Changing a minibinder against an ABC transporter ATP-binding protein

The starting design was an 84-residue helical minibinder that lay with its third helix against a dipeptide/oligopeptide/nickel ABC transporter ATP-binding protein. All structures and outcomes here come from computation, and no affinity was measured.

Target sequence: MKTNEVLISGKHLTKVFGYGKHKTTAVDDVSFEFHKGEIISIVGESGSGKTTLAKMIMGLLKESSGSISYMGKPRQLKRHADRKKYWKHIQAIFQDPFSSFNQFYKVEKLLLDCIRLQGLKRSKEEQLQKMKEACSFVNLKYEELHNKYPFELSGGQMQRLMIARIFMLHPQLLIADEPTSMVDACSRSTILDMLLKLRDENEMTIIFITHDVGLAYYVSDTLYIMERGKVVESGPAEDVIIHPQHPYTRQLISDVPKVHEAWDLS

Starting binder sequence: MKEIFEKFEKWERTIEELEKEGRLTKKQAKALRELVEASRRAIEAAGGESEKEIKALFYKLKRERFEVLWEYLYGKSPLAGYFN

Here is the predicted structure of the unmutated complex.
């Protein structure tokens, strides 16, 4: 259950790239309201503006116009200190797990860096216990990762470590950008289930960025359907799927692959 | 707890609506009503658990319902392509 408390909202957000006659409006008058403990999916094809919107929410791109409020207050990211404080609250997991690791360091450094970011001095024994707890959350044994480099892990193992990092950091908001698209088939459902546990058990707010409306329906409380920089439809996920109002939404639903089986189906 | 039962009431109304629209067969609507009642009983049986545990159970039940409902409306589960 989402709460009635708004975590982050946007009003009339617009992002324009380029100049003169060659301007491109990547996000066009988008408004939203995301609540604490809500899972939201932003759904659209390439070029829909969903990644640009995600980057504005993350504080990585400044809006051309409109405003963002975070925890009920206008978001202020002008000072480095303000951005550092904001980024403690907001974390992301990206599509390509390899790009999220520094290949020159052992994978355990990812978890050690999380401990250092918390700003508390801990004994080596306490650090080890924290890393083991995070690995346990994602069904990994710390001992199996010790002294390994990223190239020695599967994509699924690397995504699990990114989720373990999120578990350790306890952000208010997680943005998961196509989090299962580049992991092995065996790991996809496991990765998804671990992300859902962050909301289901720890009440984390999650934004999924995806092109797959079927996946979005399965995981989300609320859908935002984006086409050509605009939100063309939004609402409770069930309502959007059962009674799609916009032709683009209907197209996305019809494009979900169907499996032919000898079942008593619709 | 009140919010969860309000969701179950909405689920029941949605089943009735879809059956009246001809989008669910009588058999499919019956199956979904049975799923809602089983879900209601599971939440009631968990009444001694913490609020977090009850919410986690509800989210699991909601996703199980979504799989069945999608199959009835649009064919095979939306997860069919994610595990292959």
């Amino acid at each position: 259950m989402k709460t009635n408390e708004v975590l982050i909202s946007g009003k009339h957000l617009t992002k324009v790239f380029g100049y003169g006659k060659h301007k491109t409006t990547a996000v066009d008058d988008v408004s939203f309201e995301f609540h604490k403990g809500e899972i939201i999916s932003i759904v659209g094809e390439s070029g829909s503006g969903k990644t640009t919107l995600a980057k504005m929410i993350m504080g990585l791109l400044k809006e051309s116009s409109g405003s963002i409020s975070y925890m009920g207050k206008p978001r202020q990211l002008k000072r480095h200190a303000d951005r550092k404080k904001y980024w403690k609250h907001i974390q992301a997991i990206f599509q390509d797990p390899f790009s999220s690791f520094n290949q020159f360091y052992k994978v355990e450094k990812l978890l050690l860096d999380c401990i250092r970011l918390q700003g508390l001095k801990r004994s080596k024994e306490e650090q080890l216990q924290k890393m083991k707890e995070a690995c346990s959350f994602v069904n990994l044994k710390y001992e199996e990762l010790h002294n390994k480099y990223p190239f020695e892990l599967s994509g699924g193992q690397m995504q699990r470590l990114m989720i373990a990092r999120i578990f350790m950091l306890h952000p208010q908001l997680l943005i998961a950008d196509e989090p299962t698209s580049m992991v092995d088939a065996c790991s996809r459902s496991t990765i998804l289930d671990m992300l859902l546990k962050l909301r289901d058990e720890n009440e984390m707010t999650i934004i999924f960025i995806t092109h797959d409306v079927g996946l979005a329906y399965y995981v989300s409380d609320t859908l935002y359907i984006m086409e050509r920089g605009k939100v063309v439809e939004s609402g409770p996920a069930e309502d959007v799927i059962i009674h799609p109002q916009h032709p683009y939404t209907r197209q996305l639903i019809s494009d979900v692959p169907k499996v032919h089986e000898a079942w008593d189906l619709s | 707890m009140k919010e969860i039962f309000e969701k179950f009431e909405k689920w029941e109304r949605t089943i009735e609506e879809l059956e009246k629209e001809g989008r669910l067969t009588k058999k499919q609507a019956k199956a979904l009503r049975e799923l809602v009642e089983a879900s209601r009983r599971a939440i009631e049986a968990a009444g001694g658990e913490s609020e977090k545990e009850i919410k986690a159970l509800f989210y699991k039940l909601k996703r199980e319902r979504f799989e069945v409902l999608w199959e009835y409306l649009y064919g095979k589960s939306p997860l069919a392509g994610y595990f292959n």

Near one end of the interface, the binder's Y59 and R63 met the target's R199 and D200, with Y59 also reaching the target's first residue, M1. Further along the helix, the binder's F66, L69, W70 and Y74 covered a largely hydrophobic target surface that included Y217, I241, I242 and I253. The binder's tail then ran past the target's G214 and L215 toward S189. Each variant was built on the best design so far, called the working design, and compared with it.

1. Following Y59D, in the binder's third helix, the complex was predicted to be far less stable. The tyrosine had rested against the target's M1, R199 and D200 and hydrogen bonded to the M1 backbone. Aspartate formed a salt bridge with R199 but sat close to the target's negatively charged D200 and D221, and the binder's K7 and F58 also lost touch with M1. The new salt bridge was probably poor compensation for the missing ring and the nearby repulsion.

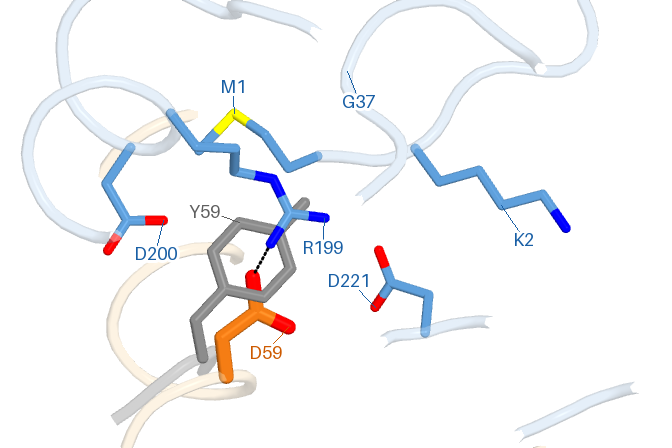
The Y59D site, with the old side chain in gray, the new one in orange, and target residues including M1, R199, D200 and D221 in blue. In every panel, a dashed line is a polar contact in that particular model; a bond that most other predictions lack is treated as absent in the text.

2. The G81S variant, altered in the tail, was predicted to be a stronger binder. Glycine had only grazed the target's R188, and serine only grazed D212. The clearer difference was next door, where the binder's Y82 gained contact with the target's T180 and R188, including a hydrogen bond to the R188 backbone. Serine is less flexible than glycine, so it may have helped settle the tail. G81S entered the working design.

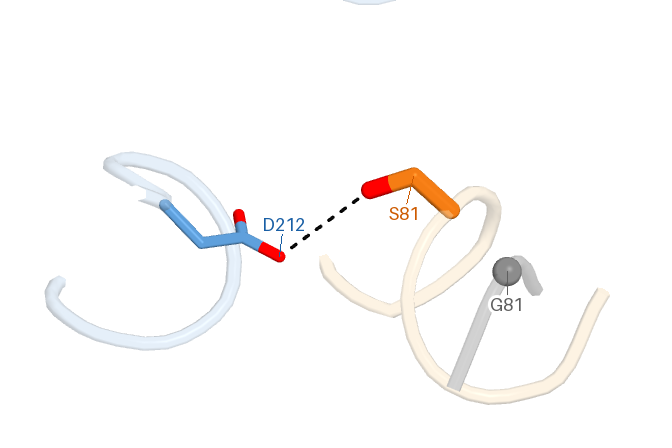
G81S beside the target's D212.

3. Predicted affinity following Y72F, in the third helix, turned out lower. Neither residue made steady contact with the target. Elsewhere, the binder's F66 gained contact with the target's Y218 but lost its backbone hydrogen bond to Y217. These small shifts did not clearly explain the cost of removing a hydroxyl, and the tyrosine stayed.

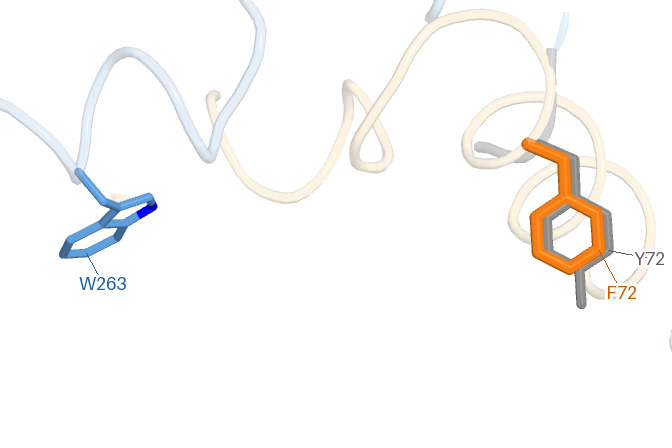
Y72F, shown with the target's W263.

4. The R63M change, also in the third helix, seemed to hurt predicted binding badly. Arginine had laid its long side chain against the target's L196 and Y218 and formed a salt bridge with D200, despite the like charge of R199 nearby. Methionine kept only the Y218 contact. The binder shifted on the target, and its Y59 moved off R199 and D200 toward L196. Arginine's combination of a greasy stem and a charged tip probably helped hold this end in position.

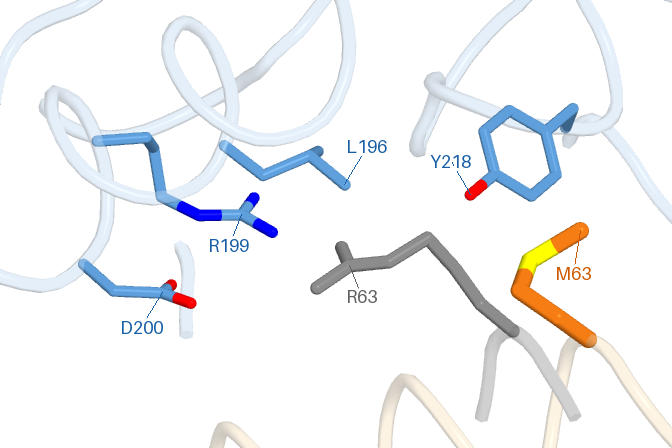
R63M among the target's L196, R199, D200 and Y218.

5. Following K7Y in the first helix and E71V in the third, the modelled complex was less stable. Neither original residue had a steady target contact in the working design. The new tyrosine lay against the target's M1, and the valine just brushed L265. In the tail, the binder's K76 moved from the target's V259 to V256, and A80 met P257. The added contacts did not account for the decline, and neither change could be blamed alone. Both were dropped.

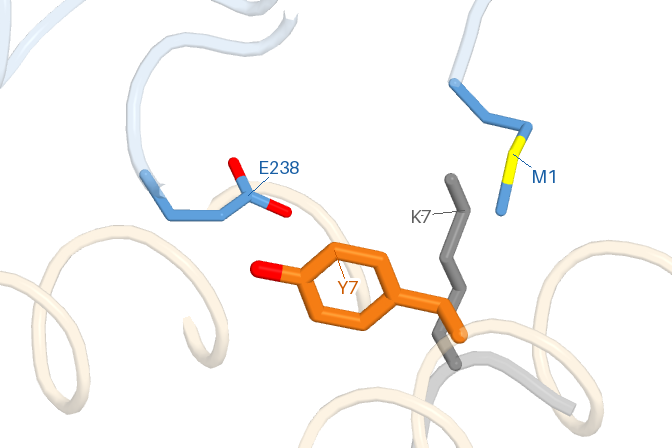
K7Y with the target's M1 and E238.

6. The E71K variant was about the same as the working design in predicted binding. This third-helix position had no steady target contact with either charge, which may be why the reversal was tolerated. Some salt bridges rearranged elsewhere: the target's E238 traded the binder's R65 for K10, and the target's E203 lost the binder's K55. The working design kept its glutamate.

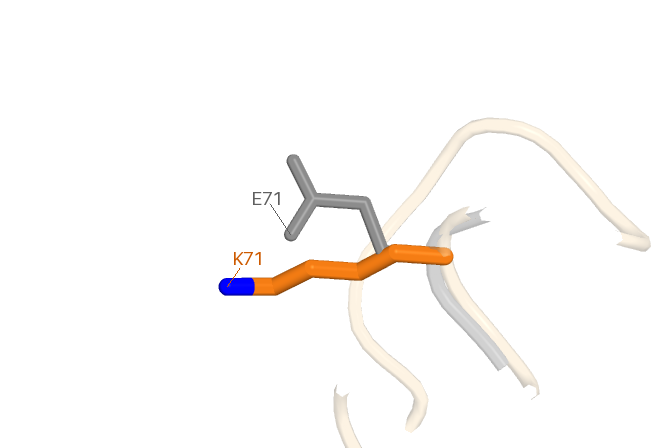
E71K, with no target residue near enough to be drawn.

7. Computed affinity following Y59R turned out lower. Arginine formed salt bridges with the target's D200 and E203 and lay against R199, though that put like charges together. It lacked the tyrosine's packing and backbone hydrogen bond at the target's M1. With both a negative and a positive replacement faring worse, this patch of mixed charge appeared to suit a neutral ring that could reach M1. Y59 remained.

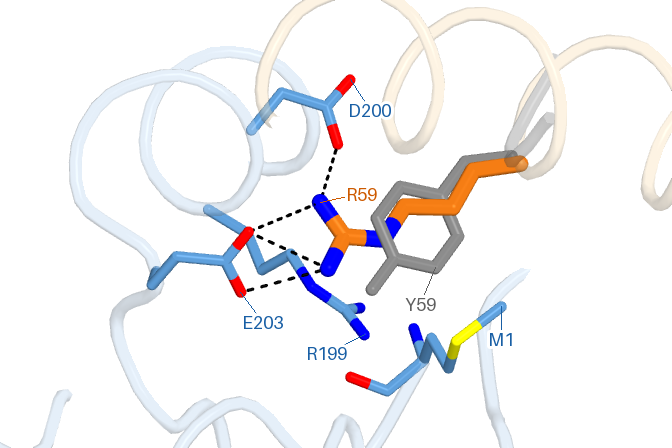
Y59R near the target's M1, R199, D200 and E203.

8. The F66Q change, midway along the third helix, seemed to do little to predicted binding. Phenylalanine had touched the target's Y217 and E238, with a hydrogen bond from its own backbone to Y217. Glutamine gave up the E238 contact, kept both interactions with Y217, and added a side-chain hydrogen bond to it. That polar contact may have made up for the ring. With no clear gain, F66 stayed.

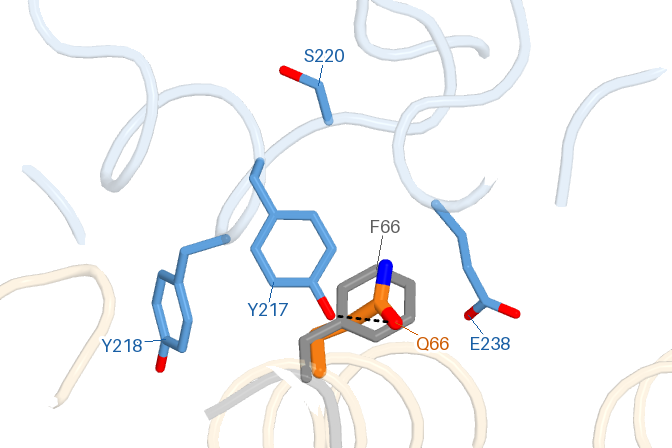
F66Q alongside the target's Y217, Y218, S220 and E238.

9. Following E67A and W70F, both in the third helix, the complex was predicted to be more stable. Glutamate had hardly reached the target's Y218, whereas alanine sat against it, as the binder's F66 now did too. Phenylalanine kept the tryptophan's contacts with the target's Y217, I241, I253 and V256, losing only G214. The binder's K76 also gained hydrogen bonds to the target backbone at I253 and S254. Smaller side chains may have let the helix fit more snugly, but the credit could not be divided between them. Both were carried forward.

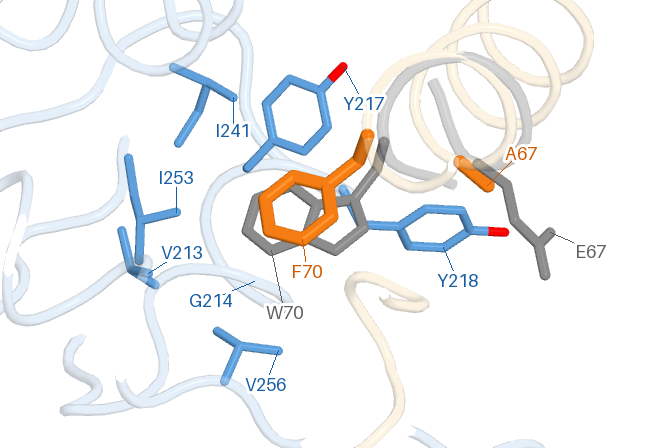
E67A and W70F against target residues including G214, Y217, Y218, I241, I253 and V256.

10. The Y74E variant, altered at the end of the third helix, was predicted to be a far weaker binder. Tyrosine had leaned on the target's I253 and hydrogen bonded to the backbone of I241. With glutamate, no reliable placement of the binder emerged, so its contacts could not be read. A short, charged side chain would plausibly be a poor match for a hydrophobic surface, and it cannot normally donate a hydrogen bond as tyrosine does. Y74 was kept.

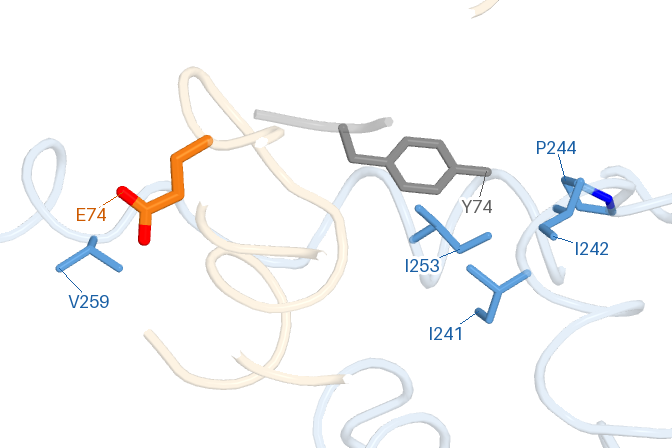
The Y74E variant laid onto the earlier design's pose, near the target's I241, I242, P244, I253 and V259.

11. Predicted affinity following Y82H, in the tail, turned out essentially unchanged. Tyrosine had touched the target's T180, R188, S189, L192 and L215, with hydrogen bonds to R188 and the S189 backbone. Histidine retained only the packing against R188, L192 and L215, while the binder's P78 picked up the target's Y218. The tyrosine's hydrogen bonds therefore looked dispensable, although the variant offered no reason to replace it.

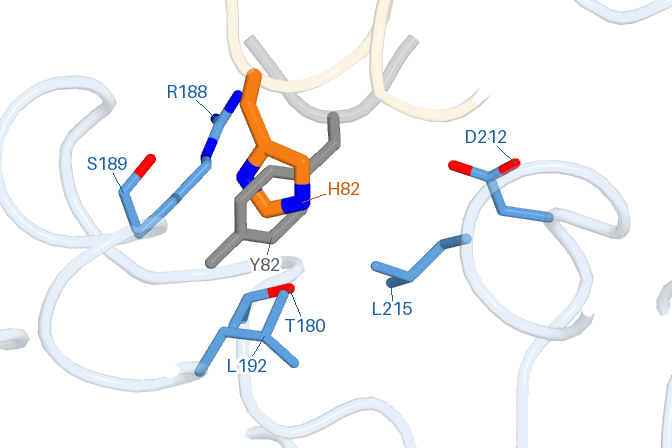
Y82H among the target's T180, R188, S189, L192, D212 and L215.

12. The Y59N change seemed to hurt predicted binding. Asparagine preserved a hydrogen bond to the target's M1 backbone and added one to D200, but it lost the tyrosine's packing against M1, R199 and D200. Aspartate, arginine and now asparagine had all offered polar interactions and fallen short. The likeliest common cause was the loss of the ring's broad contact, and Y59 stayed again.

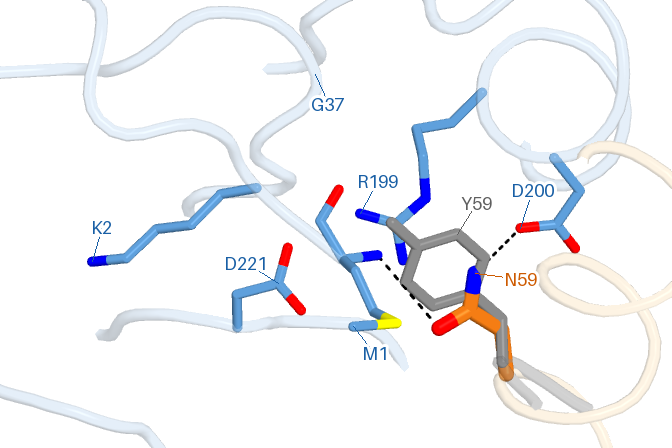
Y59N near the target's M1, R199, D200 and D221.

13. Following Y82L, the modelled complex was more stable. Leucine nestled against the target's R188, S189 and L215, giving up the tyrosine's hydrogen bonds and its contacts with T180 and L192. The binder's S81 now hydrogen bonded to R188 through its backbone, and F70 gained contact with the target's G214. Since histidine had only matched tyrosine, the site seemed to tolerate polar rings but prefer a compact, nonpolar side chain. Y82L joined the working design.

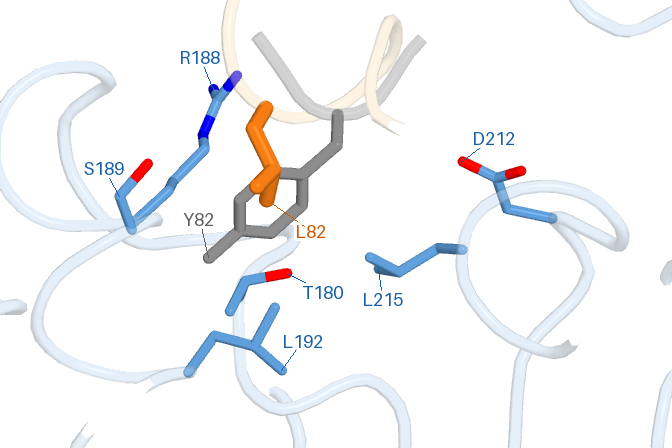
Y82L with target residues including R188, S189, L192 and L215.

14. The variant combining F70L in the third helix with S81N in the tail was predicted to be a much weaker binder. Phenylalanine had spanned the target's G214, Y217, I241 and V256, while leucine reached only I241. Asparagine kept the serine's hydrogen bonds to the target's R188 and D212 and also packed against D212. The binder gained backbone hydrogen bonds to the target's P257 and V259, but its F66 lost the hydrogen bond to Y217, and its L82 left L215. The poorly filled site at position 70 was the likelier cause, though neither change was tested alone. Neither was kept.

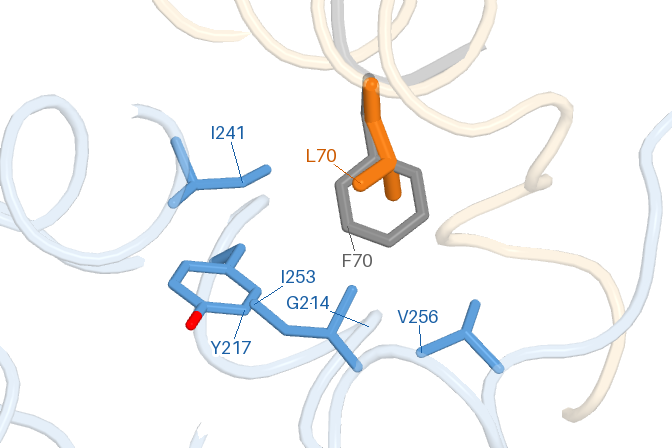
F70L facing the target's G214, Y217, I241, I253 and V256.

The best design overall was variant 13, which carried E67A, W70F, G81S and Y82L. It was predicted to bind far better than the start, and its interface was modelled with confidence.

Final binder sequence: MKEIFEKFEKWERTIEELEKEGRLTKKQAKALRELVEASRRAIEAAGGESEKEIKALFYKLKRERFAVLFEYLYGKSPLASLFN

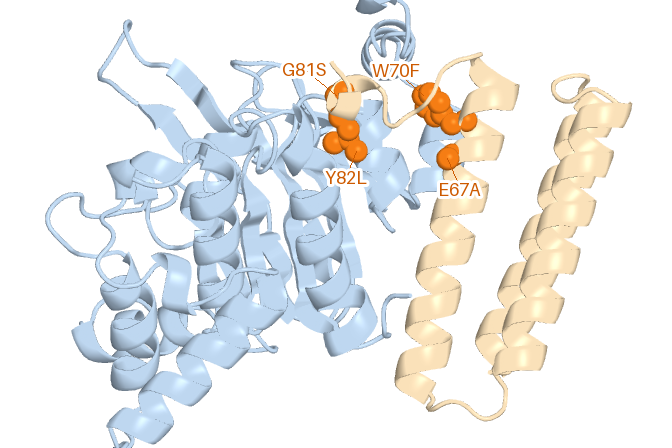
The whole final complex, with the target in pale blue, the binder in pale orange, and side chains that differ from the start as orange spheres.

For this target, the predictions favored a helix anchored by binder positions 59, 63 and 74, and probably 70. They favored tyrosine at 59 to cover the target's M1, R199 and D200, arginine at 63 to pair with D200, and tyrosine at 74 to meet I241 and I253. Phenylalanine at 70, over the target's Y217, I241 and V256, did well together with alanine at 67 against Y218. In the binder's tail, serine at 81 and leucine at 82 suited the surface around the target's R188, D212 and L215.

There was room for glutamine at binder position 66 and either charge at 71. The predictions argued against trading the ring at 59 for polar contacts, removing the charge at 63, putting an acid at 74, or dropping the hydroxyl at 72. Less certainly, they also discouraged shrinking position 70 to leucine.